Designing an antibody Fv against a GntR family regulator

The target is a GntR family regulatory protein from Micromonospora.

Target sequence: MPRVSDRQRIAQDIRDKISSGEYAPGDKLPSLREMIAQYGVSAEPVRSALLILQAEGLIEGHQGKGTYVTPRPEHR

Starting Fv, numbered sequentially along each chain: VH: QVQLVQSGAEVKKPGASVKVSCKAFGYTFTDDNIHWVRQAPGQGLEWVGWIDPAKGKTRYAQKFQGRVTMTRDTSISTAYMELSRLRSDDTAVYYCARIVRPGSRGLDSWGQGTMVTVSS VL: DIQMTQSPSSVSASVGDRVTIACQASQYISRFLNWYQQRPGKAPQLLIYAASNLYSGVPSRFSGSGSGTDFTLTINSLQPEDFATYYCQQQYGGVLTFGGGTKLEIK

Predicted structure:
Amino acid sequence: MPRVSDRQRIAQDIRDKISSGEYAPGDKLPSLREMIAQYGVSAEPVRSALLILQAEGLIEGHQGKGTYVTPRPEHR
Amino acid sequence: QVQLVQSGAEVKKPGASVKVSCKAFGYTFTDDNIHWVRQAPGQGLEWVGWIDPAKGKTRYAQKFQGRVTMTRDTSISTAYMELSRLRSDDTAVYYCARIVRPGSRGLDSWGQGTMVTVSS
Amino acid sequence: DIQMTQSPSSVSASVGDRVTIACQASQYISRFLNWYQQRPGKAPQLLIYAASNLYSGVPSRFSGSGSGTDFTLTINSLQPEDFATYYCQQQYGGVLTFGGGTKLEIK
């Protein structure tokens, strides 16, 4: 079986947590540093996963404040 | 191998309470949330709520808030749903079901259902 | 609460037909949409999760598509065992809502 890339694994884990409500709309996600530690990876797979989730409209960044689950799902 | 086995049918009068049990087999009970879904005769599916068996945390549909209580006993791998102040429109089959980790794969294992009839 | 509008409410079809069932969410739910089949007198069974993934053991004649608010279940080449009621269900943020159901009847 082909391996799932780290970015895909991380993106899917976060999607699952948003779906289940472990990460609720408006919640702040763990920091980049915390995610690196949590997933046991370097920074780039985490950044890539966050870009994927942001493109899907599931999360948003707030400059200087961190990354949040989109408070109210929007179009796109 | 995964199996959810529910308690037997109940007949209740309006104003009473009912407690339905759901015993889990074939997996680690504390790994997956247990959801409760009901279906009135000839009607569609209606979500009641879920319980996290590991932490005991619950979430209820707004319609049932204040009338439903979900609990569990991890020593016997059993979840419970109690619905109080019953009325005739609570007559339904009540199902327990689980969602498999990792994540959001839908309700993949369902109990056989428990018929609850509320009549005077 | 996120409302799920399912259409049609019923459909008559013949063995071998292709059937399409639609499901619309009242707000954006990404791909957090599941499909279930329920035969009379039985508990529902999961067909499709996350909009398009076939659950284990589900025949390939079932397919799902969509994202955002508009979703479709397609059954190609209906078989006798496919005559049942189908439900969509959203799973966004830990609150679940089902569509009203689509009864698929033999013509």

Every structure and every change in binding described here is a computed prediction, not a measurement.

The first variant is heavy Pro102Asp + heavy Ser104Asn + light Ser52Asn, in CDR-H3 and CDR-L2. The starting design has no reliable placement on the target, so the old residues have no assignable contacts. The variant is predicted to bind less avidly than the start. It cannot be placed either, leaving the decline unexplained.

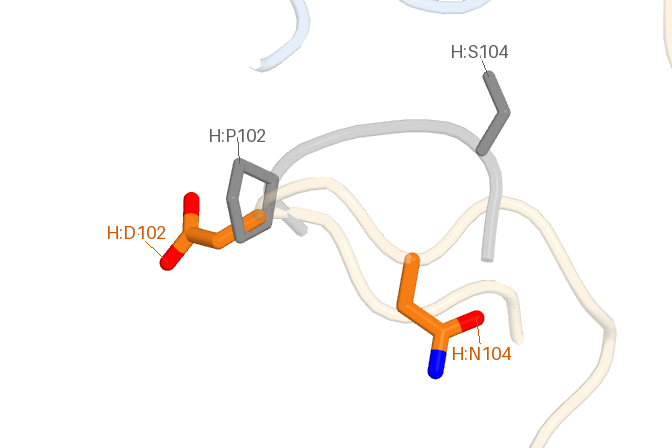
Heavy Ser104Asn + heavy Pro102Asp, with the old binder laid onto the new pose, old side chains gray, new ones orange, and no target residue (otherwise blue) close enough to draw. In every panel, a dashed line is a polar contact in that particular model; the discussion ignores those that don't recur across predictions.

Heavy Ser104Arg changes only the CDR-H3 serine, whose partners are unknown. As a result, predicted affinity decreases. The long, positive side chain brings no dependable binding mode, and the starting design stays.

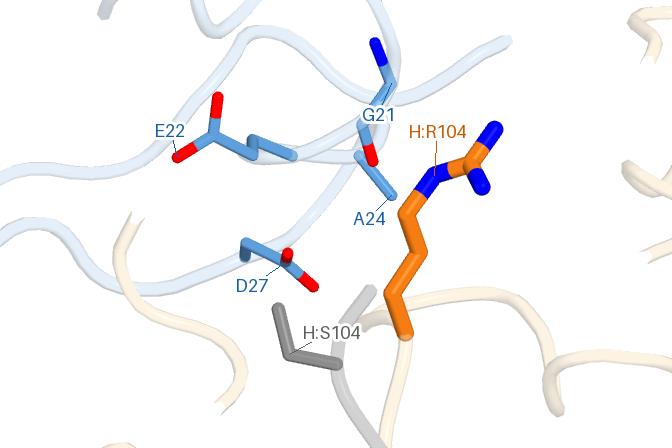
Heavy Ser104Arg near target Gly21, Glu22, Ala24 and Asp27, with the old binder laid onto the new pose.

Light Tyr28Gly removes a CDR-L1 ring, again with no established contacts. This binder is predicted to underperform the start. Its position remains uncertain, though glycine generally offers less surface and loosens a loop.

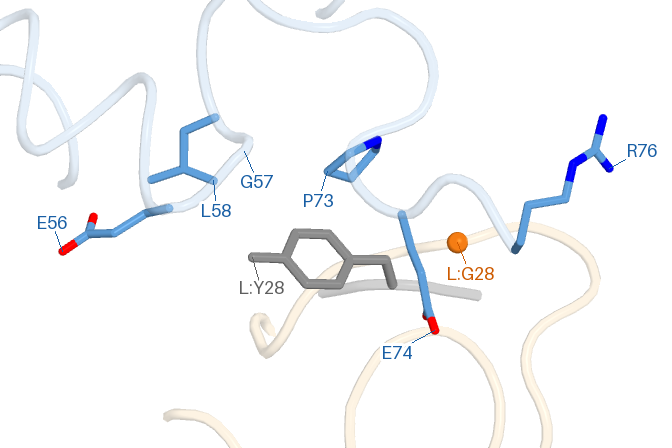
Light Tyr28Gly near target Glu56, Gly57, Leu58 and Pro73.

Heavy Ile99Phe + heavy Arg105Lys + light Gly93His alters both CDR3 loops of the still unplaced starting design. When these mutations are introduced, predicted binding improves, making this the best design so far. The Fv now settles onto the target, with heavy Phe99 against target Ser20 and light His93 against target Pro25. Heavy Lys105 has no lasting partner. The new rings plausibly supply packing surface, but no mutation can take the credit alone.

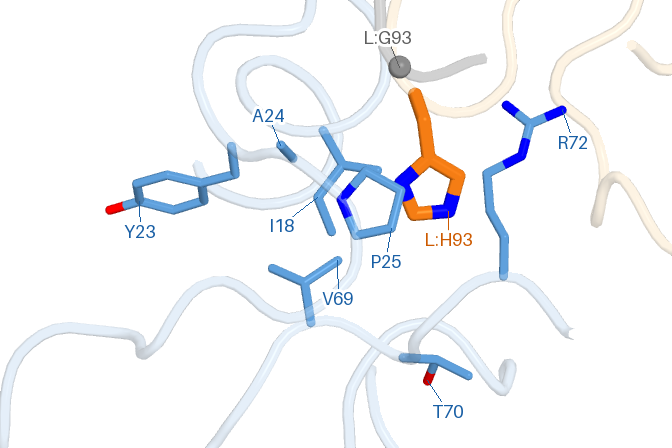
Light Gly93His near target Ile18, Pro25, Thr70 and Arg72.

Next comes heavy Arg101Ser + heavy Ser104Lys + light Phe32Tyr. Heavy Arg101 lies against target Asp16 and Ser20 and forms a salt bridge with target Glu22. Heavy Ser104 hydrogen-bonds to target Asp16 through backbone and side chain, while light Phe32, in CDR-L1, nestles among target Arg15, Ile18, Ser19 and Leu58. These mutations are predicted to render the binder far less sticky. It loses its defined position, perhaps because a salt bridge and the serine hydroxyl disappear just as a polar group enters a partly hydrophobic patch.

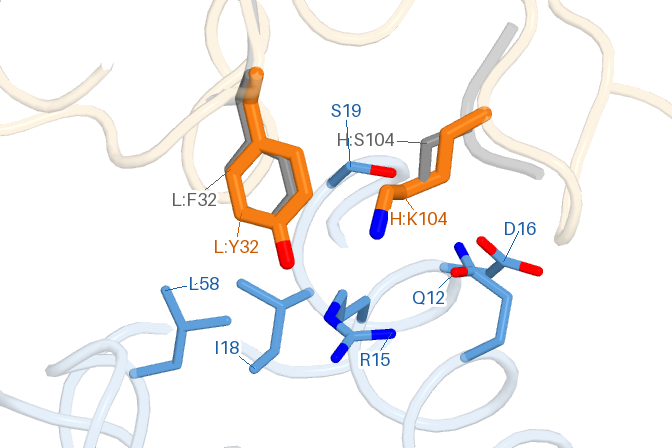
Light Phe32Tyr + heavy Ser104Lys, laid onto the earlier design's pose, near target Arg15, Asp16, Ile18 and Leu58.

Heavy Arg101Lys + light Tyr92Phe + light His93Gly replaces the arginine paired with target Glu22, a tyrosine resting on target Leu58, and the histidine on target Pro25. This variant is expected to bind more avidly than the best design so far, and all three mutations are carried forward. Light Phe92 reaches target Arg72 as well as Leu58, and the restored light Gly93 bonds backbone to backbone with target Ile18. Heavy Lys101 lacks the salt bridge and only grazes target Asp16 and Ser20.

Elsewhere, heavy Asn33 hydrogen-bonds to the target Ser20 backbone, light Ile2 meets target Arg72, and light Gln91 meets target Ser19. A slimmer, less polar CDR-L3 may sit closer to the target, although the mutations' effects cannot be separated.

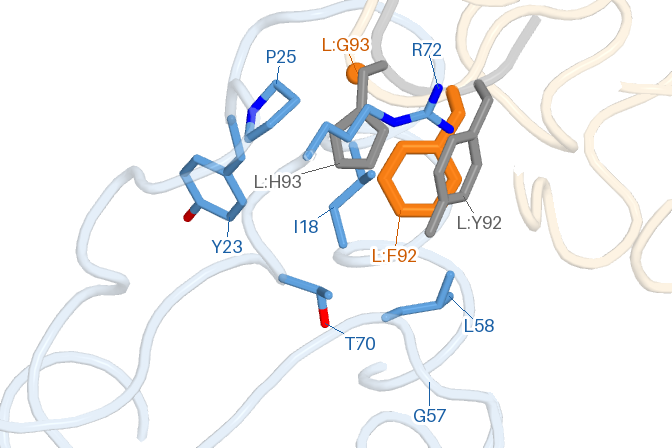
Light His93Gly + light Tyr92Phe near target Ile18, Pro25, Leu58 and Arg72.

Now consider heavy Trp50Gln + heavy Phe99Glu + heavy Gly103Ser. The CDR-H2 tryptophan covers target Gly21, the phenylalanine covers target Ser19 and Ser20, and the glycine backbone bonds to target Asp16. The binder is predicted to fall far short of the best design so far, and no convincing complex forms. Trading flat rings for flexible polar side chains probably strips packing from the end of the target helix, and the serine may also disturb CDR-H3.

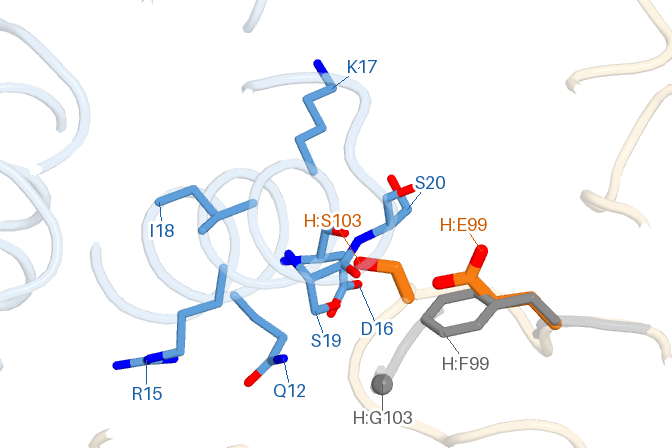
Heavy Gly103Ser + heavy Phe99Glu, laid onto the earlier design's pose, near target Asp16, Ser19 and Ser20.

Light Phe32Val replaces just the ring lying among target Arg15, Ile18, Ser19 and Leu58. When it is introduced, predicted binding declines sharply, and the Fv no longer docks reliably. Valine is hydrophobic too, but is presumably too short to span this patch.

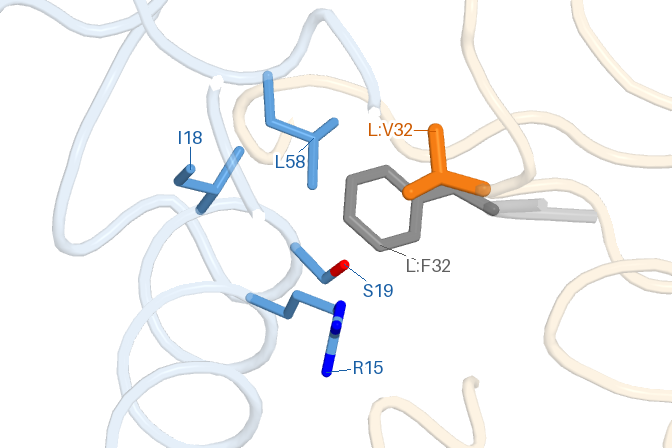
Light Phe32Val near target Arg15, Ile18, Ser19 and Leu58.

Light Gly93Trp puts a large ring on the residue whose backbone bonds to target Ile18. The mutation is expected to make the binder less sticky. The tryptophan lies against target Pro25, Thr70 and Arg72, and light Asp1 gains a salt bridge to that arginine. However, the backbone bond goes, as does the packing of light Ile2 and Gln91. Like histidine before it, tryptophan finds surface to touch, apparently at the price of the loop's close approach.

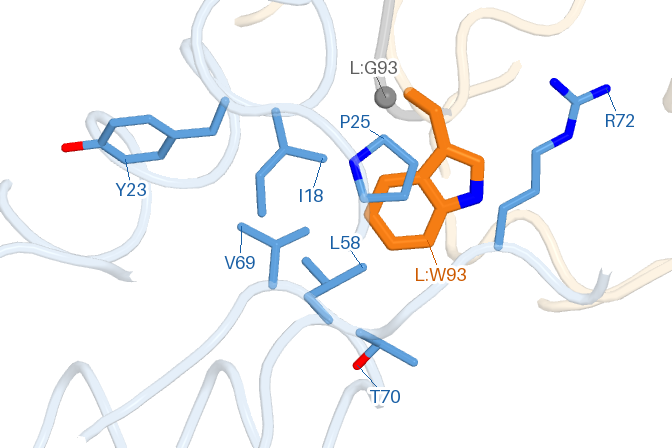
Light Gly93Trp near target Ile18, Pro25, Thr70 and Arg72.

Heavy Phe99Trp enlarges the ring over target Ser19 and Ser20. As a result, computed affinity decreases. Tryptophan only skims those serines. Light Gln91 gains a hydrogen bond to target Ser19, but heavy Trp50 leaves target Gly21, and the bonds from heavy Asn33 to target Ser20 and from light Gly94 to target Ile18 are lost. The bigger ring seems to shift its neighbors out of place.

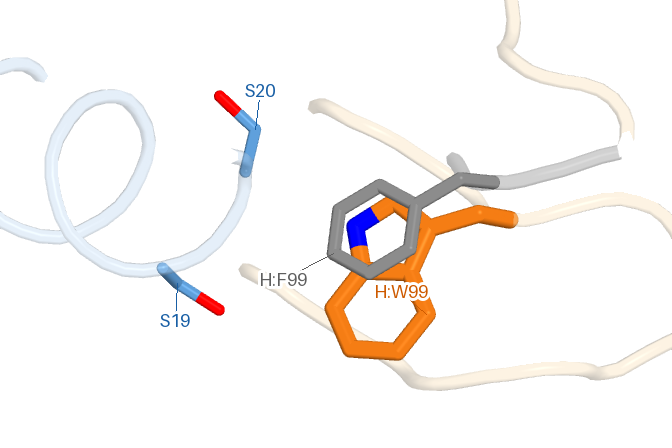
Heavy Phe99Trp beside target Ser19 and Ser20.

Heavy Pro102Lys replaces a CDR-H3 proline that just brushes target Asp16. This variant is predicted to bind more avidly, and it becomes the best design so far. The lysine also merely brushes the aspartate, so its own contacts do not explain the gain. Light Phe92 adds target Pro25, and light Gln91 trades packing for a hydrogen bond with target Ser19. Meanwhile, heavy Asn33 and Ser104 lose their bonds to target Ser20 and Ser19, respectively. A freer backbone or a loose attraction to the aspartate may contribute.

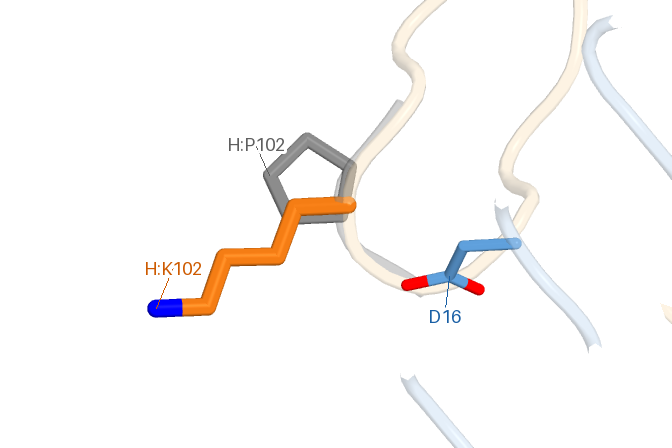
Heavy Pro102Lys beside target Asp16.

The next variant is light Ser30Asn + light Phe92Tyr + light Gly94Asp. The serine touches target Leu58, the phenylalanine touches target Pro25, Leu58 and Arg72, and the glycine bonds backbone to backbone with target Ile18 and Ser19. This binder is predicted to underperform the best design so far by a wide margin. It has no trustworthy placement. An aspartate could crowd the closely paired backbones and bury a charge, though the other mutations may share the blame.

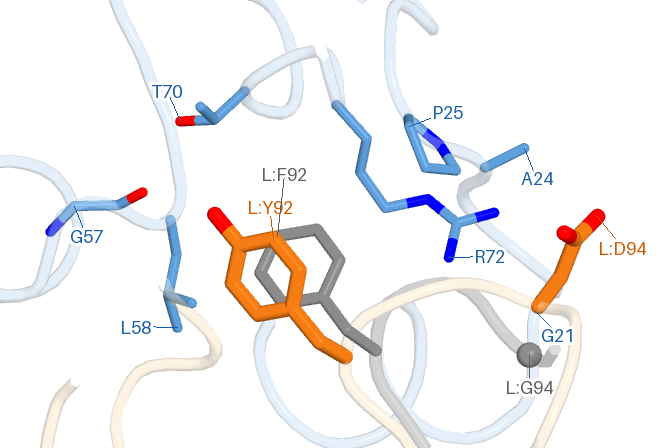
Light Phe92Tyr + light Gly94Asp, laid onto the earlier design's pose, near target Gly21, Pro25, Leu58 and Arg72.

Light Phe32Trp expands the ring that meets target Arg15, Ile18, Ser19 and Leu58. When it is introduced, modelled binding declines steeply. Tryptophan loses target Ile18 while keeping the other partners, and light Ile2, Tyr28 and Phe92 come away from target Arg72, Gly57 and Pro25, respectively. Since valine also fares badly, this site appears to select for size and shape as well as hydrophobicity.

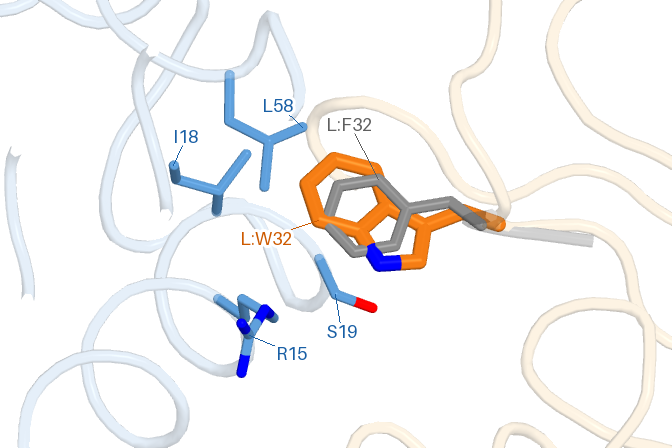
Light Phe32Trp near target Arg15, Ile18, Ser19 and Leu58.

Heavy Val100Thr + heavy Lys101Arg + heavy Lys102Tyr rewrites the middle of CDR-H3. The valine has no consistent partner, both lysines graze target Asp16, and heavy Lys101 also grazes target Ser20. In the prediction, these mutations leave the binder much less sticky. Heavy Arg101 regains the salt bridge to target Glu22 but comes near the positive target Lys17. The threonine stays off the target, and the tyrosine hardly reaches target Asp16. Charge repulsion or the loss of heavy Lys102 may matter, but the contacts explain little of so large a drop.

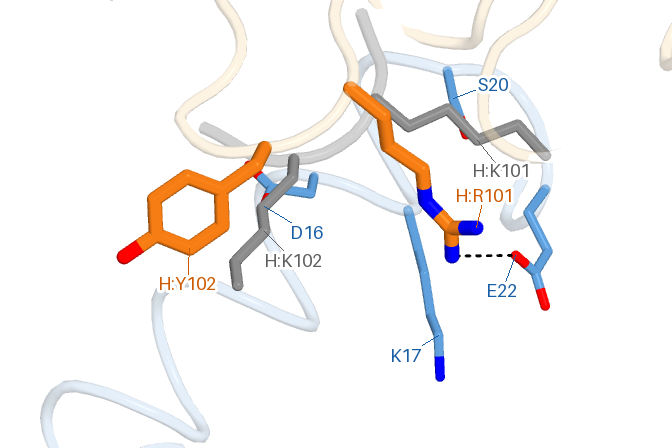
Heavy Lys101Arg + heavy Lys102Tyr near target Asp16, Lys17, Ser20 and Glu22.

Heavy Asn33Gln + heavy Phe99Pro + light Phe92Tyr changes a CDR-H1 asparagine skimming target Ser20, the ring on target Ser19 and Ser20, and the ring on target Pro25, Leu58 and Arg72. The variant is expected to bind far less avidly than the best design so far. Heavy Gln33 hydrogen-bonds to the target Ser20 backbone, and light Tyr92 gains a backbone bond to target Arg72 but now packs only against target Leu58. Heavy Pro99 makes no lasting contact, heavy Trp50 leaves target Gly21, and heavy Gly103 and Ser104 lose their backbone bonds to target Asp16. Proline may reshape CDR-H3, costing more than the new bonds return.

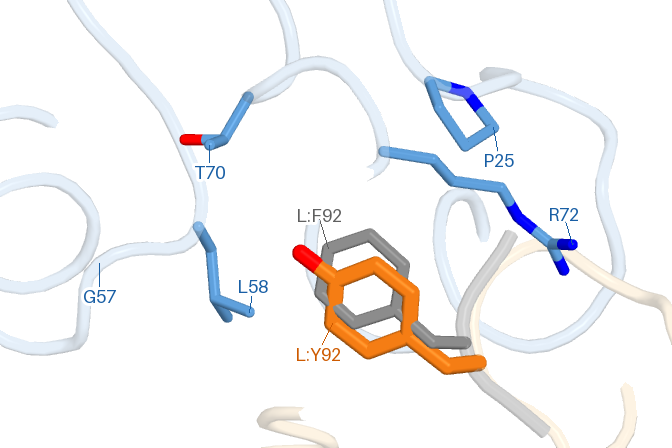
Light Phe92Tyr near target Pro25, Leu58 and Arg72.

The best design overall is the one reached with heavy Pro102Lys. Relative to the start, it carries heavy Ile99Phe + heavy Arg101Lys + heavy Pro102Lys + heavy Arg105Lys + light Tyr92Phe. It is predicted to bind far better than the start, with moderate confidence in the modelled interface.

Final Fv: VH: QVQLVQSGAEVKKPGASVKVSCKAFGYTFTDDNIHWVRQAPGQGLEWVGWIDPAKGKTRYAQKFQGRVTMTRDTSISTAYMELSRLRSDDTAVYYCARFVKKGSKGLDSWGQGTMVTVSS VL: DIQMTQSPSSVSASVGDRVTIACQASQYISRFLNWYQQRPGKAPQLLIYAASNLYSGVPSRFSGSGSGTDFTLTINSLQPEDFATYYCQQQFGGVLTFGGGTKLEIK

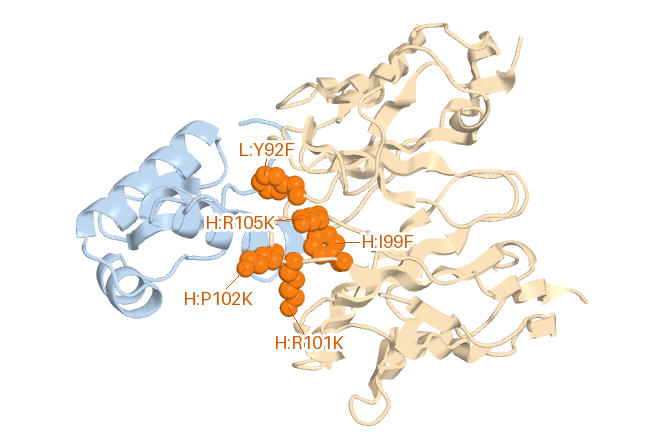
The whole final complex, with the target pale blue, the binder pale orange, and side chains that differ from the start as orange spheres.

The predictions favor a binder that grips the target helix and turn from Arg15 to Gly21, along with nearby target Pro25, Leu58 and Arg72. Aromatic rings do much of the packing: phenylalanine at light 32, light 92 and heavy 99, with heavy Trp50 on target Gly21 and light Tyr28 on target Glu56 and Gly57. Small residues supply close hydrogen bonds, from light Gly93 and Gly94 to the target helix backbone and from heavy Gly103 and Ser104 to target Asp16, while light Gln91 bonds to target Ser19. At the rim, lysine is preferred at heavy 102 and, less certainly, heavy 101.

The predictions disfavor shrinking or enlarging light Phe32, enlarging heavy Phe99, and adding bulk at light 93. Variants with several mutations also suggest keeping the rings at heavy 50 and 99 and avoiding charge at light 94. On this target, an added salt bridge or hydrogen bond is not expected to make up for disturbed ring packing and backbone pairing.